The target is a DUF1330 domain-containing protein from Alphaproteobacteria.

Target sequence: MSKYGAFVIIRVTVNDLDGYKPYVEQALPIAAKFGGEYIVRGGNPIALEGDEDSLRHVVIAFPSVEKAKEFYHSDEYQAIIGIRHAHSKGTLTLVEAYQG

Starting binder sequence: SEKLKEKLIELFEKMLPLVKDEILRQIVKQLIKILERRKEEELGELFPPFKLPVKYVVSYSDNKKELEKIQNEIFKVFEEIIEENKKR

Folding the sequences together gives this model.
Amino acid sequence: MSKYGAFVIIRVTVNDLDGYKPYVEQALPIAAKFGGEYIVRGGNPIALEGDEDSLRHVVIAFPSVEKAKEFYHSDEYQAIIGIRHAHSKGTLTLVEAYQG
Amino acid sequence: SEKLKEKLIELFEKMLPLVKDEILRQIVKQLIKILERRKEEELGELFPPFKLPVKYVVSYSDNKKELEKIQNEIFKVFEEIIEENKKR
């Protein structure tokens, strides 16, 4: 945990799981090139407070904010990002890890 | 010295009039932008990540048979770029 500098948090409704799966499979090795590690894939969320949360949650840990930005803006990821947009609706947020 | 890159971009541009869905068109336009900012010798590295979005656009478009022909030409040009890079 202390080795992580940033997290990419994706929260989406998936419209077509079969169309979405190839994106997920390709995104994993792309993120790994930038030091990304998937720590949540789907998440099976449980709403402890507030409205039910049926969104798919993905959390990818990166060594730094810079590496996460390099992943997001990479030609490899940008080539497949449209598939996520076509089969899901939601957010992708980059947050800095707490370092104290 | 970028004849294969220019042919590749031309093939992607030929897809656009056959693709009606705006999201799919945006996928194709994004791939063209990526190609435009790279040198031809660098494009071989893009073949693996380009396969999925190209197949996806073809599969979800109405003009599948016509688009499959363009897809096959695109893949051949990528393979030719990779073969030319092995000579360097």
């Amino acid at each position: 945990m202390s080795k992580y500098g940033a997290f990419v948090i994706i929260r989406v409704t998936v419209n077509d799981l079969d169309g979405y799966k190839p994106y997920v499979e390709q995104a994993l090795p792309i993120a790994a090139k930038f030091g990304g590690e998937y720590i949540v894939r789907g998440g099976n969320p449980i709403a402890l407070e507030g409205d039910e949360d049926s969104l798919r949650h993905v959390v990818i840990a990166f060594p730094s904010v810079e590496k996460a930005k390099e992943f997001y803006h990479s030609d490899e990821y940008q080539a497949i990002i449209g598939i996520r947009h076509a089969h899901s609706k939601g957010t992708l947020t980059l947050v800095e890890a707490y370092q104290g | 010295s970028e004849k294969l890159k220019e042919k590749l971009i031309e093939l992607f541009e030929k897809m656009l009039p056959l693709v009606k869905d705006e999201i799919l068109r945006q996928i194709v336009k994004q791939l063209i932008k990526i190609l435009e900012r790279r040198k031809e010798e660098e494009l071989g590295e893009l073949f693996p990540p380009f396969k999925l979005p190209v197949k996806y656009v073809v599969s979800y478009s109405d003009n599948k048979k016509e688009l499959e022909k363009i897809q096959n030409e695109i893949f051949k040009v990528f393979e030719e770029i990779i073969e030319e890079n092995k000579k360097r």

Every structure and binding outcome here comes from prediction, and none has been measured.

Problem 1. The starting binder is the parent sequence, the best design so far. What does Lys3→Arg do in its first helix?

Solution. Computed binding is essentially unchanged. Neither side chain makes steady contact with the target, and the positive charge is conserved. The edit is not kept.

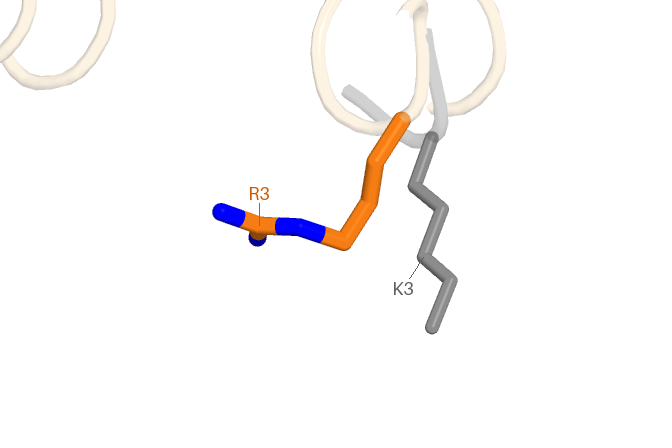
Lys3→Arg has no target residue near enough to draw; close-ups show old side chains in gray, new ones in orange and target residues in blue. Here and below, any dashes link polar atoms that lie close in one sampled model; the description keeps to bonds found in a majority of the models.

Problem 2. How does the binder fare with Ile23→Ala/Pro53→Ala/Lys76→Ser?

Solution. Predicted affinity rises sharply, and this becomes the parent sequence. Ala23 only grazes target Ala86, which isoleucine rested against. Ala53, like the proline, brushes target Ala79 and Ile83, while position 76 stays off the interface. Binder Leu46 newly meets target Asp75 and Glu76. Removing a proline from the third helix may let it settle better, but no edit is tested alone.

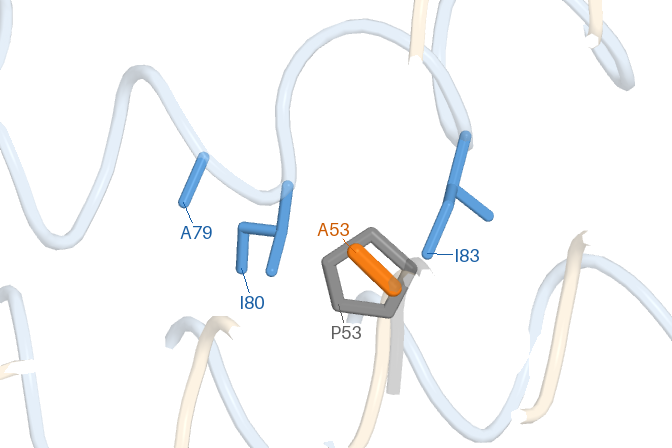
Pro53→Ala beside target Ala79, Ile80 and Ile83.

Problem 3. What follows from Ala23→Leu/Arg37→His/Phe50→Tyr?

Solution. The edits are predicted to be tolerated, with no advantage, and are not kept. Leu23 restores fuller contact with target Ala86, Tyr50 covers target Ala79 as phenylalanine did, and binder Leu52 picks up target Ile80. His37 loses the salt bridge to target Asp75. Either that bridge is dispensable or the added packing offsets its loss.

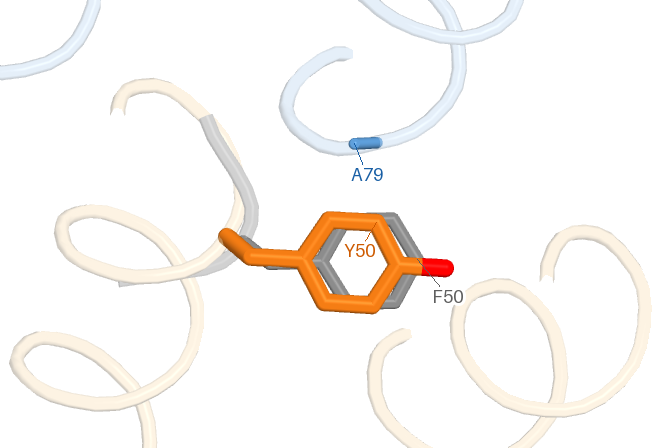
Phe50→Tyr next to target Ala79.

Problem 4. Where does Arg37→Lys/Tyr60→His leave the binder?

Solution. It scores level with the parent sequence, which stays. Lysine preserves the positive charge and the salt bridge to target Asp75. The shorter His60 gives up tyrosine's hydrogen bond to target Asp16 and only skims that residue and target His87, suggesting that these contacts are not decisive here.

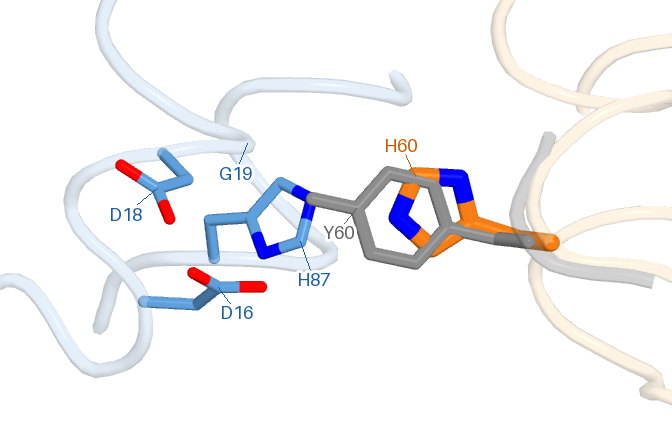
Tyr60→His near target Asp16, Gly19 and His87.

Problem 5. What is the effect of Glu36→Lys/Leu52→Thr?

Solution. This step brings a predicted gain, and both edits are carried forward. Thr52 keeps leucine's contacts with target Pro22 and Gln26 and trades Ile83 for Ile80. Binder Tyr56 and Tyr60 now reach target Gly19, so the smaller residue may let the third helix sit closer. Position 36 has no steady contact, but its charge reversal could also contribute.

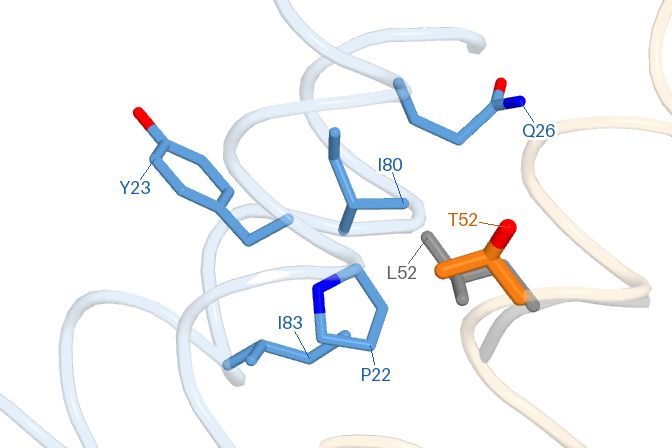
Leu52→Thr among target Pro22, Gln26, Ile80 and Ile83.

Problem 6. Does Leu46→Val, in the third helix, alter computed binding?

Solution. It hardly moves, and leucine is retained. Leucine lies against target Asp75 and Glu76, whereas valine, a carbon shorter, just reaches them. That lighter touch appears sufficient in this setting.

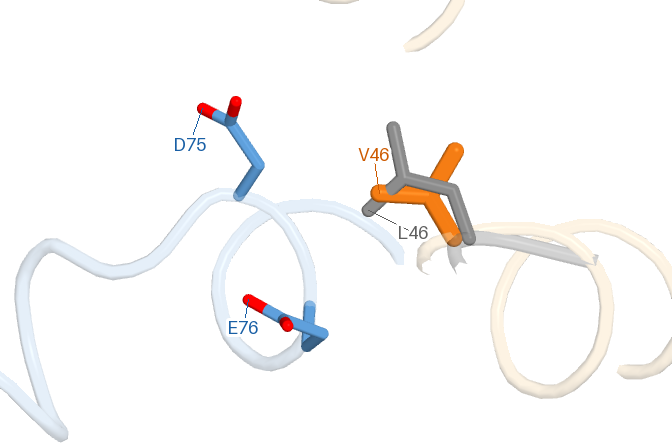
Leu46→Val opposite target Asp75 and Glu76.

Problem 7. How does Ile34→Leu/Tyr56→Lys compare with the parent sequence?

Solution. It scores far below and is discarded. Leu34 keeps isoleucine's contacts with target Asp75, Gln78 and Ala79. Lys56 still lies along target Gly19, Ile83 and His87, but exchanges a hydrogen bond to His87 for one to the Gly19 backbone. A charge beside nonpolar Ile83 may be costly, though leucine's different shape cannot be ruled out.

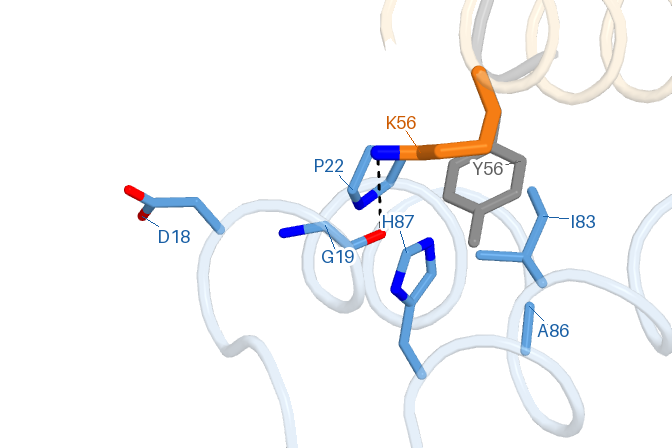
Tyr56→Lys near target Gly19, Ile83 and His87.

Problem 8. What happens with Tyr56→Thr on its own?

Solution. Computed binding goes up, giving a new parent sequence. Threonine retains contact with target Ile83 but gives up Gly19 and His87, including the hydrogen bond. Lost contacts do not explain a gain; perhaps a compact, uncharged side chain fits against Ile83 more easily than a large ring. The hydrogen bond is evidently not required.

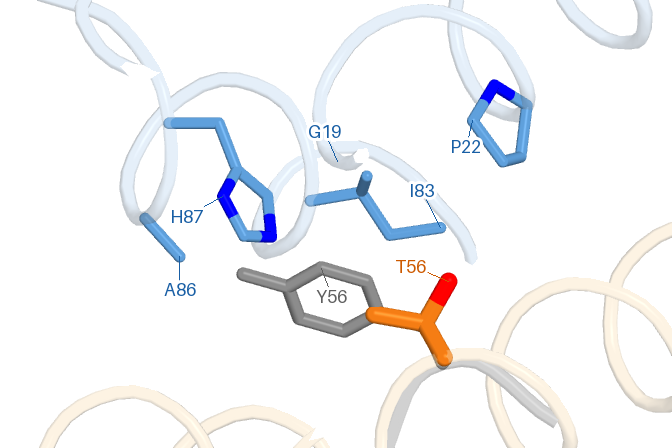
Tyr56→Thr with target Gly19, Ile83 and His87.

Problem 9. What comes of Glu45→Gln/Pro49→Phe in the third helix?

Solution. The pair is predicted to be severely damaging and is dropped. The variant cannot be placed reliably on the target, so its contacts are unknown. In the parent sequence, Glu45 forms a salt bridge with target Lys33, despite lying near the like-charged Glu76, and Pro49 nestles against that same target glutamate. Neutralizing the bridge or crowding proline's spot with a ring could each be responsible.

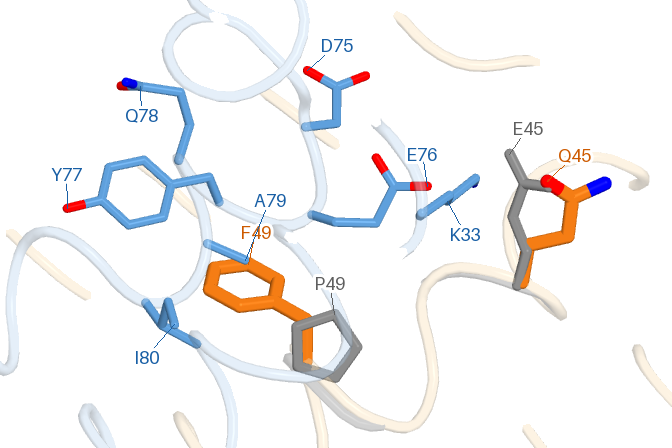
Glu45→Gln/Pro49→Phe, laid onto the parent sequence's pose, near target Lys33, Glu76 and Ala79.

Problem 10. How does the binder respond to Ile27→Tyr/Thr52→Met?

Solution. Predicted affinity falls steeply, so neither edit is kept. Ile27 lies over target Gly82 and Ile83; tyrosine loses Ile83 and instead touches and hydrogen-bonds to Ala79, through its backbone. Met52 keeps target Pro22 but loses Gln26. Elsewhere, binder Ala23, Pro49 and Tyr60 lose their links to target Ala86, Glu76 and Asp16, respectively, although target His87 gains contacts. The larger side chains seem to shift the whole fit.

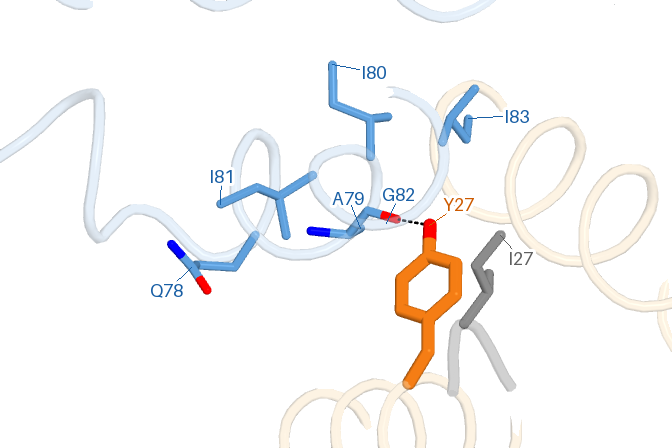
Ile27→Tyr over target Ala79, Gly82 and Ile83.

Problem 11. What does Leu31→Phe/Arg38→Tyr/Pro49→Asn do?

Solution. Computed binding drops heavily and the variant is set aside. No trustworthy bound arrangement emerges. The edits replace the leucine against target Ala79, an arginine paired with target Asp75 and the proline against target Glu76. Both steps that change Pro49 leave the placement uncertain, which casts suspicion on that position without isolating it.

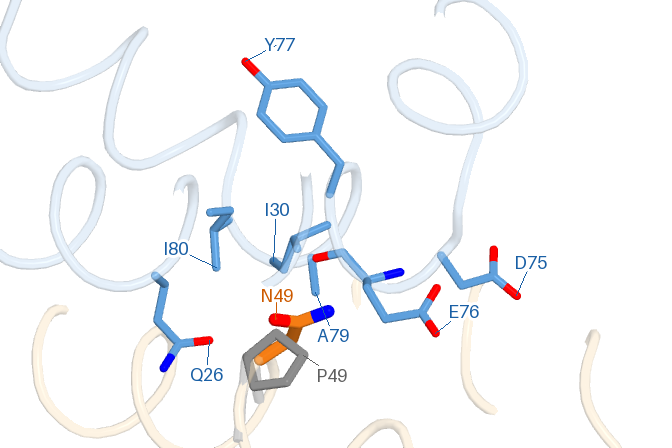
Pro49→Asn, laid onto the parent sequence's pose, near target Glu76, Ala79 and Ile80.

Problem 12. What is the result of Thr52→Leu/Ala53→Pro/Thr56→Asn?

Solution. There is a predicted loss, and the parent sequence stands. Leu52 touches target Pro22 and Gln26, as threonine does. Pro53 presses against target Ile80 and Ile83, and Asn56 adds hydrogen bonds to target His87 and the Gly19 backbone. However, binder Leu46 leaves target Asp75 and Glu76, reversing what step 2 showed when this proline was removed. Proline may therefore hold the helix in a less favorable position.

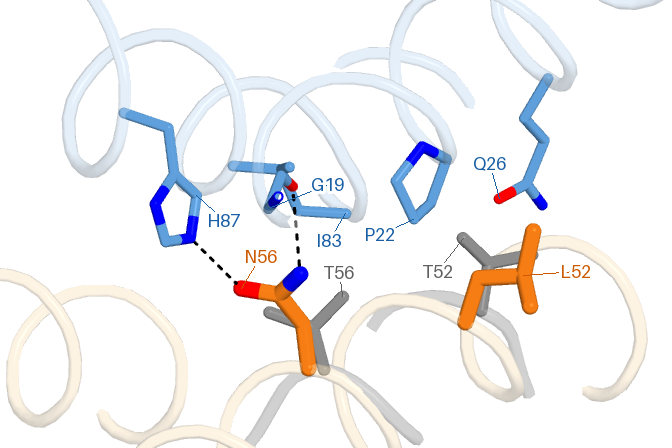
Thr52→Leu/Thr56→Asn near target Gly19, Pro22, Gln26, Ile83 and His87.

Problem 13. How does Ile27→Val/Ala53→Ile turn out?

Solution. The variant scores well below the parent sequence and is not adopted. Val27 keeps target Gly82 but falls short of Ile83, while Ile53 fills in against target Ile80 and Ile83. Binder Thr52 gains a hydrogen bond to target Gln26, yet binder Ala23 loses target Ala86. Bulk at 53 may prop the surfaces apart, or the shorter residue at 27 may weaken the nonpolar center.

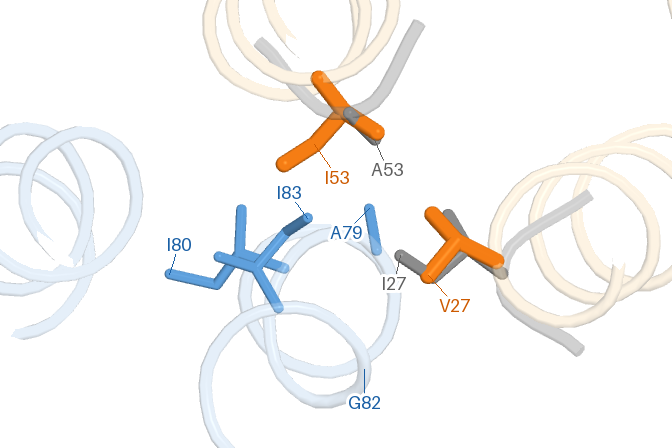
Ile27→Val/Ala53→Ile around target Ile80, Gly82 and Ile83.

Problem 14. What changes with Gln30→Ser/Arg38→His?

Solution. A large predicted loss rules the pair out. Serine, in the second helix, is too short to keep glutamine's hydrogen bond to target Gln78. His38, in the following loop, still touches and hydrogen-bonds to target Asp75, but a mostly neutral histidine does not reproduce arginine's salt bridge. Either weakened polar link could account for the result.

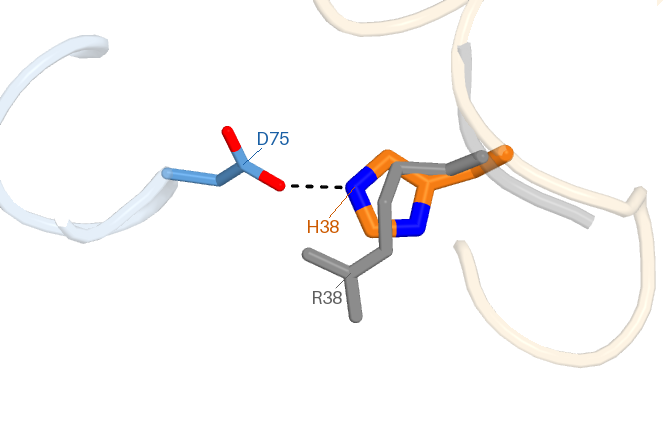
Arg38→His facing target Asp75.

Problem 15. Where does Phe50→Leu/Thr56→Asn/Tyr60→Phe stand?

Solution. Predicted affinity holds steady, and the edits are not kept. Leu50 still covers target Ala79. Asn56 keeps target Ile83 and again hydrogen-bonds to His87 and the Gly19 backbone. Phe60 lies against target Asp16, Gly19 and His87 but, lacking a hydroxyl, loses tyrosine's hydrogen bonds. These changes may cancel, and they suggest that Asn56 alone does not explain step 12.

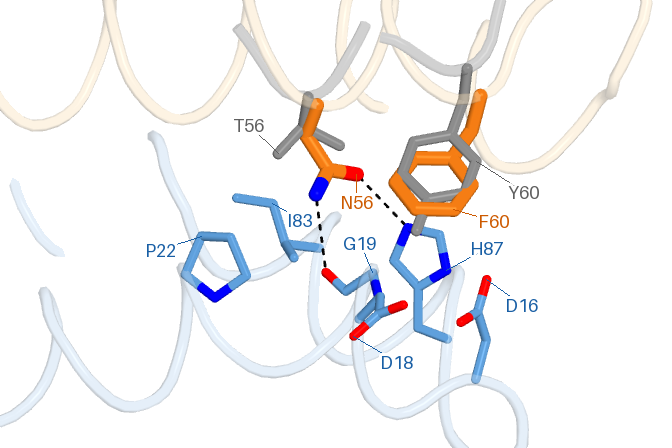
Thr56→Asn/Tyr60→Phe near target Asp16, Gly19, Ile83 and His87.

Problem 16. What does Leu46→Ala do to the binder?

Solution. Computed binding goes down sharply, so leucine stays. Alanine has no steady contact with the target, leaving target Asp75 and Glu76 without leucine's packing. This single edit, read alongside the tolerated valine, suggests that position 46 needs enough nonpolar bulk to reach the carbon portions of those acidic residues.

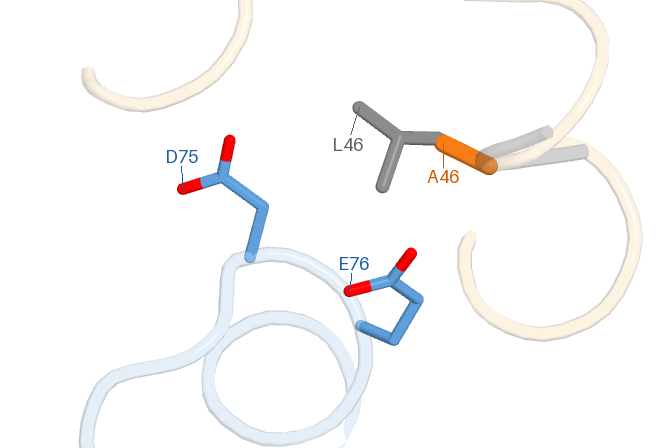
Leu46→Ala opposite target Asp75 and Glu76.

Problem 17. How does Gln30→Lys/Leu31→Phe/Leu46→Val fare?

Solution. The combination is predicted to be very damaging and is rejected. Lys30 preserves the hydrogen bond to target Gln78, Phe31 still meets target Ala79, and Val46 only skims target Asp75 and Glu76. Binder Ile27 and Ile34 lose target Ile83 and Ala79, respectively, while binder Pro49 and Ala53 pick up those surfaces. Since valine was tolerated earlier, the ring at 31 is a plausible culprit, perhaps levering the second helix away, though it is not tested alone.

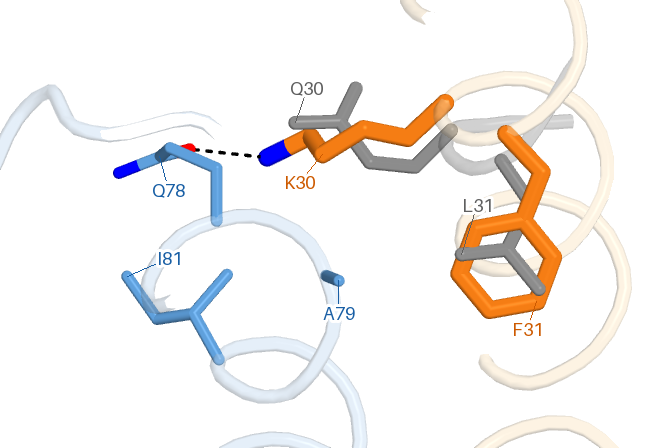
Gln30→Lys/Leu31→Phe beside target Gln78 and Ala79.

Problem 18. What is the effect of Thr56→Ile?

Solution. The edit is predicted to be tolerated without a gain, so threonine remains. Isoleucine keeps target Ile83 and adds Gly19 and Pro22. Both side chains are uncharged and branch near the backbone, so modest size may matter more here than a hydroxyl or extra contact.

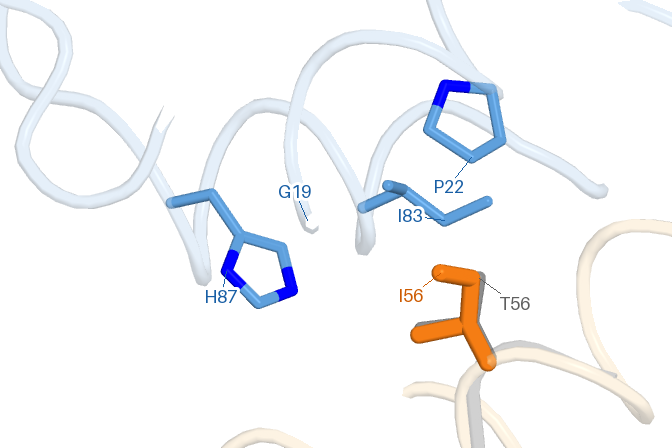
Thr56→Ile among target Gly19, Pro22 and Ile83.

The best design overall comes from step 8. It carries Ile23→Ala/Glu36→Lys/Leu52→Thr/Pro53→Ala/Tyr56→Thr/Lys76→Ser and scores far above the starting binder, with a confidently predicted interface.

Final binder sequence: SEKLKEKLIELFEKMLPLVKDEALRQIVKQLIKILKRRKEEELGELFPPFKTAVKTVVSYSDNKKELEKIQNEIFSVFEEIIEENKKR

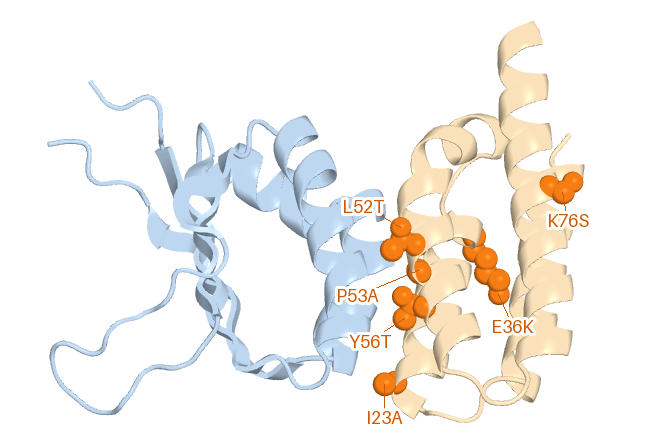
The final complex, with the target in pale blue, the binder in pale orange and side chains that differ from the start as orange spheres.

The predictions favor a binder whose second and third helices lie closely against the target stretch from Asp75 to His87. Aliphatic side chains at binder positions 27, 31 and 34 cover target Ala79, Gly82 and Ile83, helped by a ring or leucine at 50. Binder position 46 has the clearest requirement: leucine, or at least valine, against target Asp75 and Glu76. Compact residues are favored along the third helix, with Thr52 by target Pro22 and Gln26, Ala53 beside it, and threonine or isoleucine at 56 against target Ile83.

Around this center, the predictions support keeping binder Arg38 paired with target Asp75, Gln30 with target Gln78, Glu45 with target Lys33 and Pro49 against target Glu76, though that evidence comes from combined edits. Binder positions 23, 37 and 60 appear more forgiving. Alanine at 46 is the firmest thing to avoid, while rings at 27, 31 or 49, proline or isoleucine at 53 and lysine at 56 all occur in variants with predicted losses. On this surface, modelled binding seems to reward a close fit more than added bulk or extra hydrogen bonds.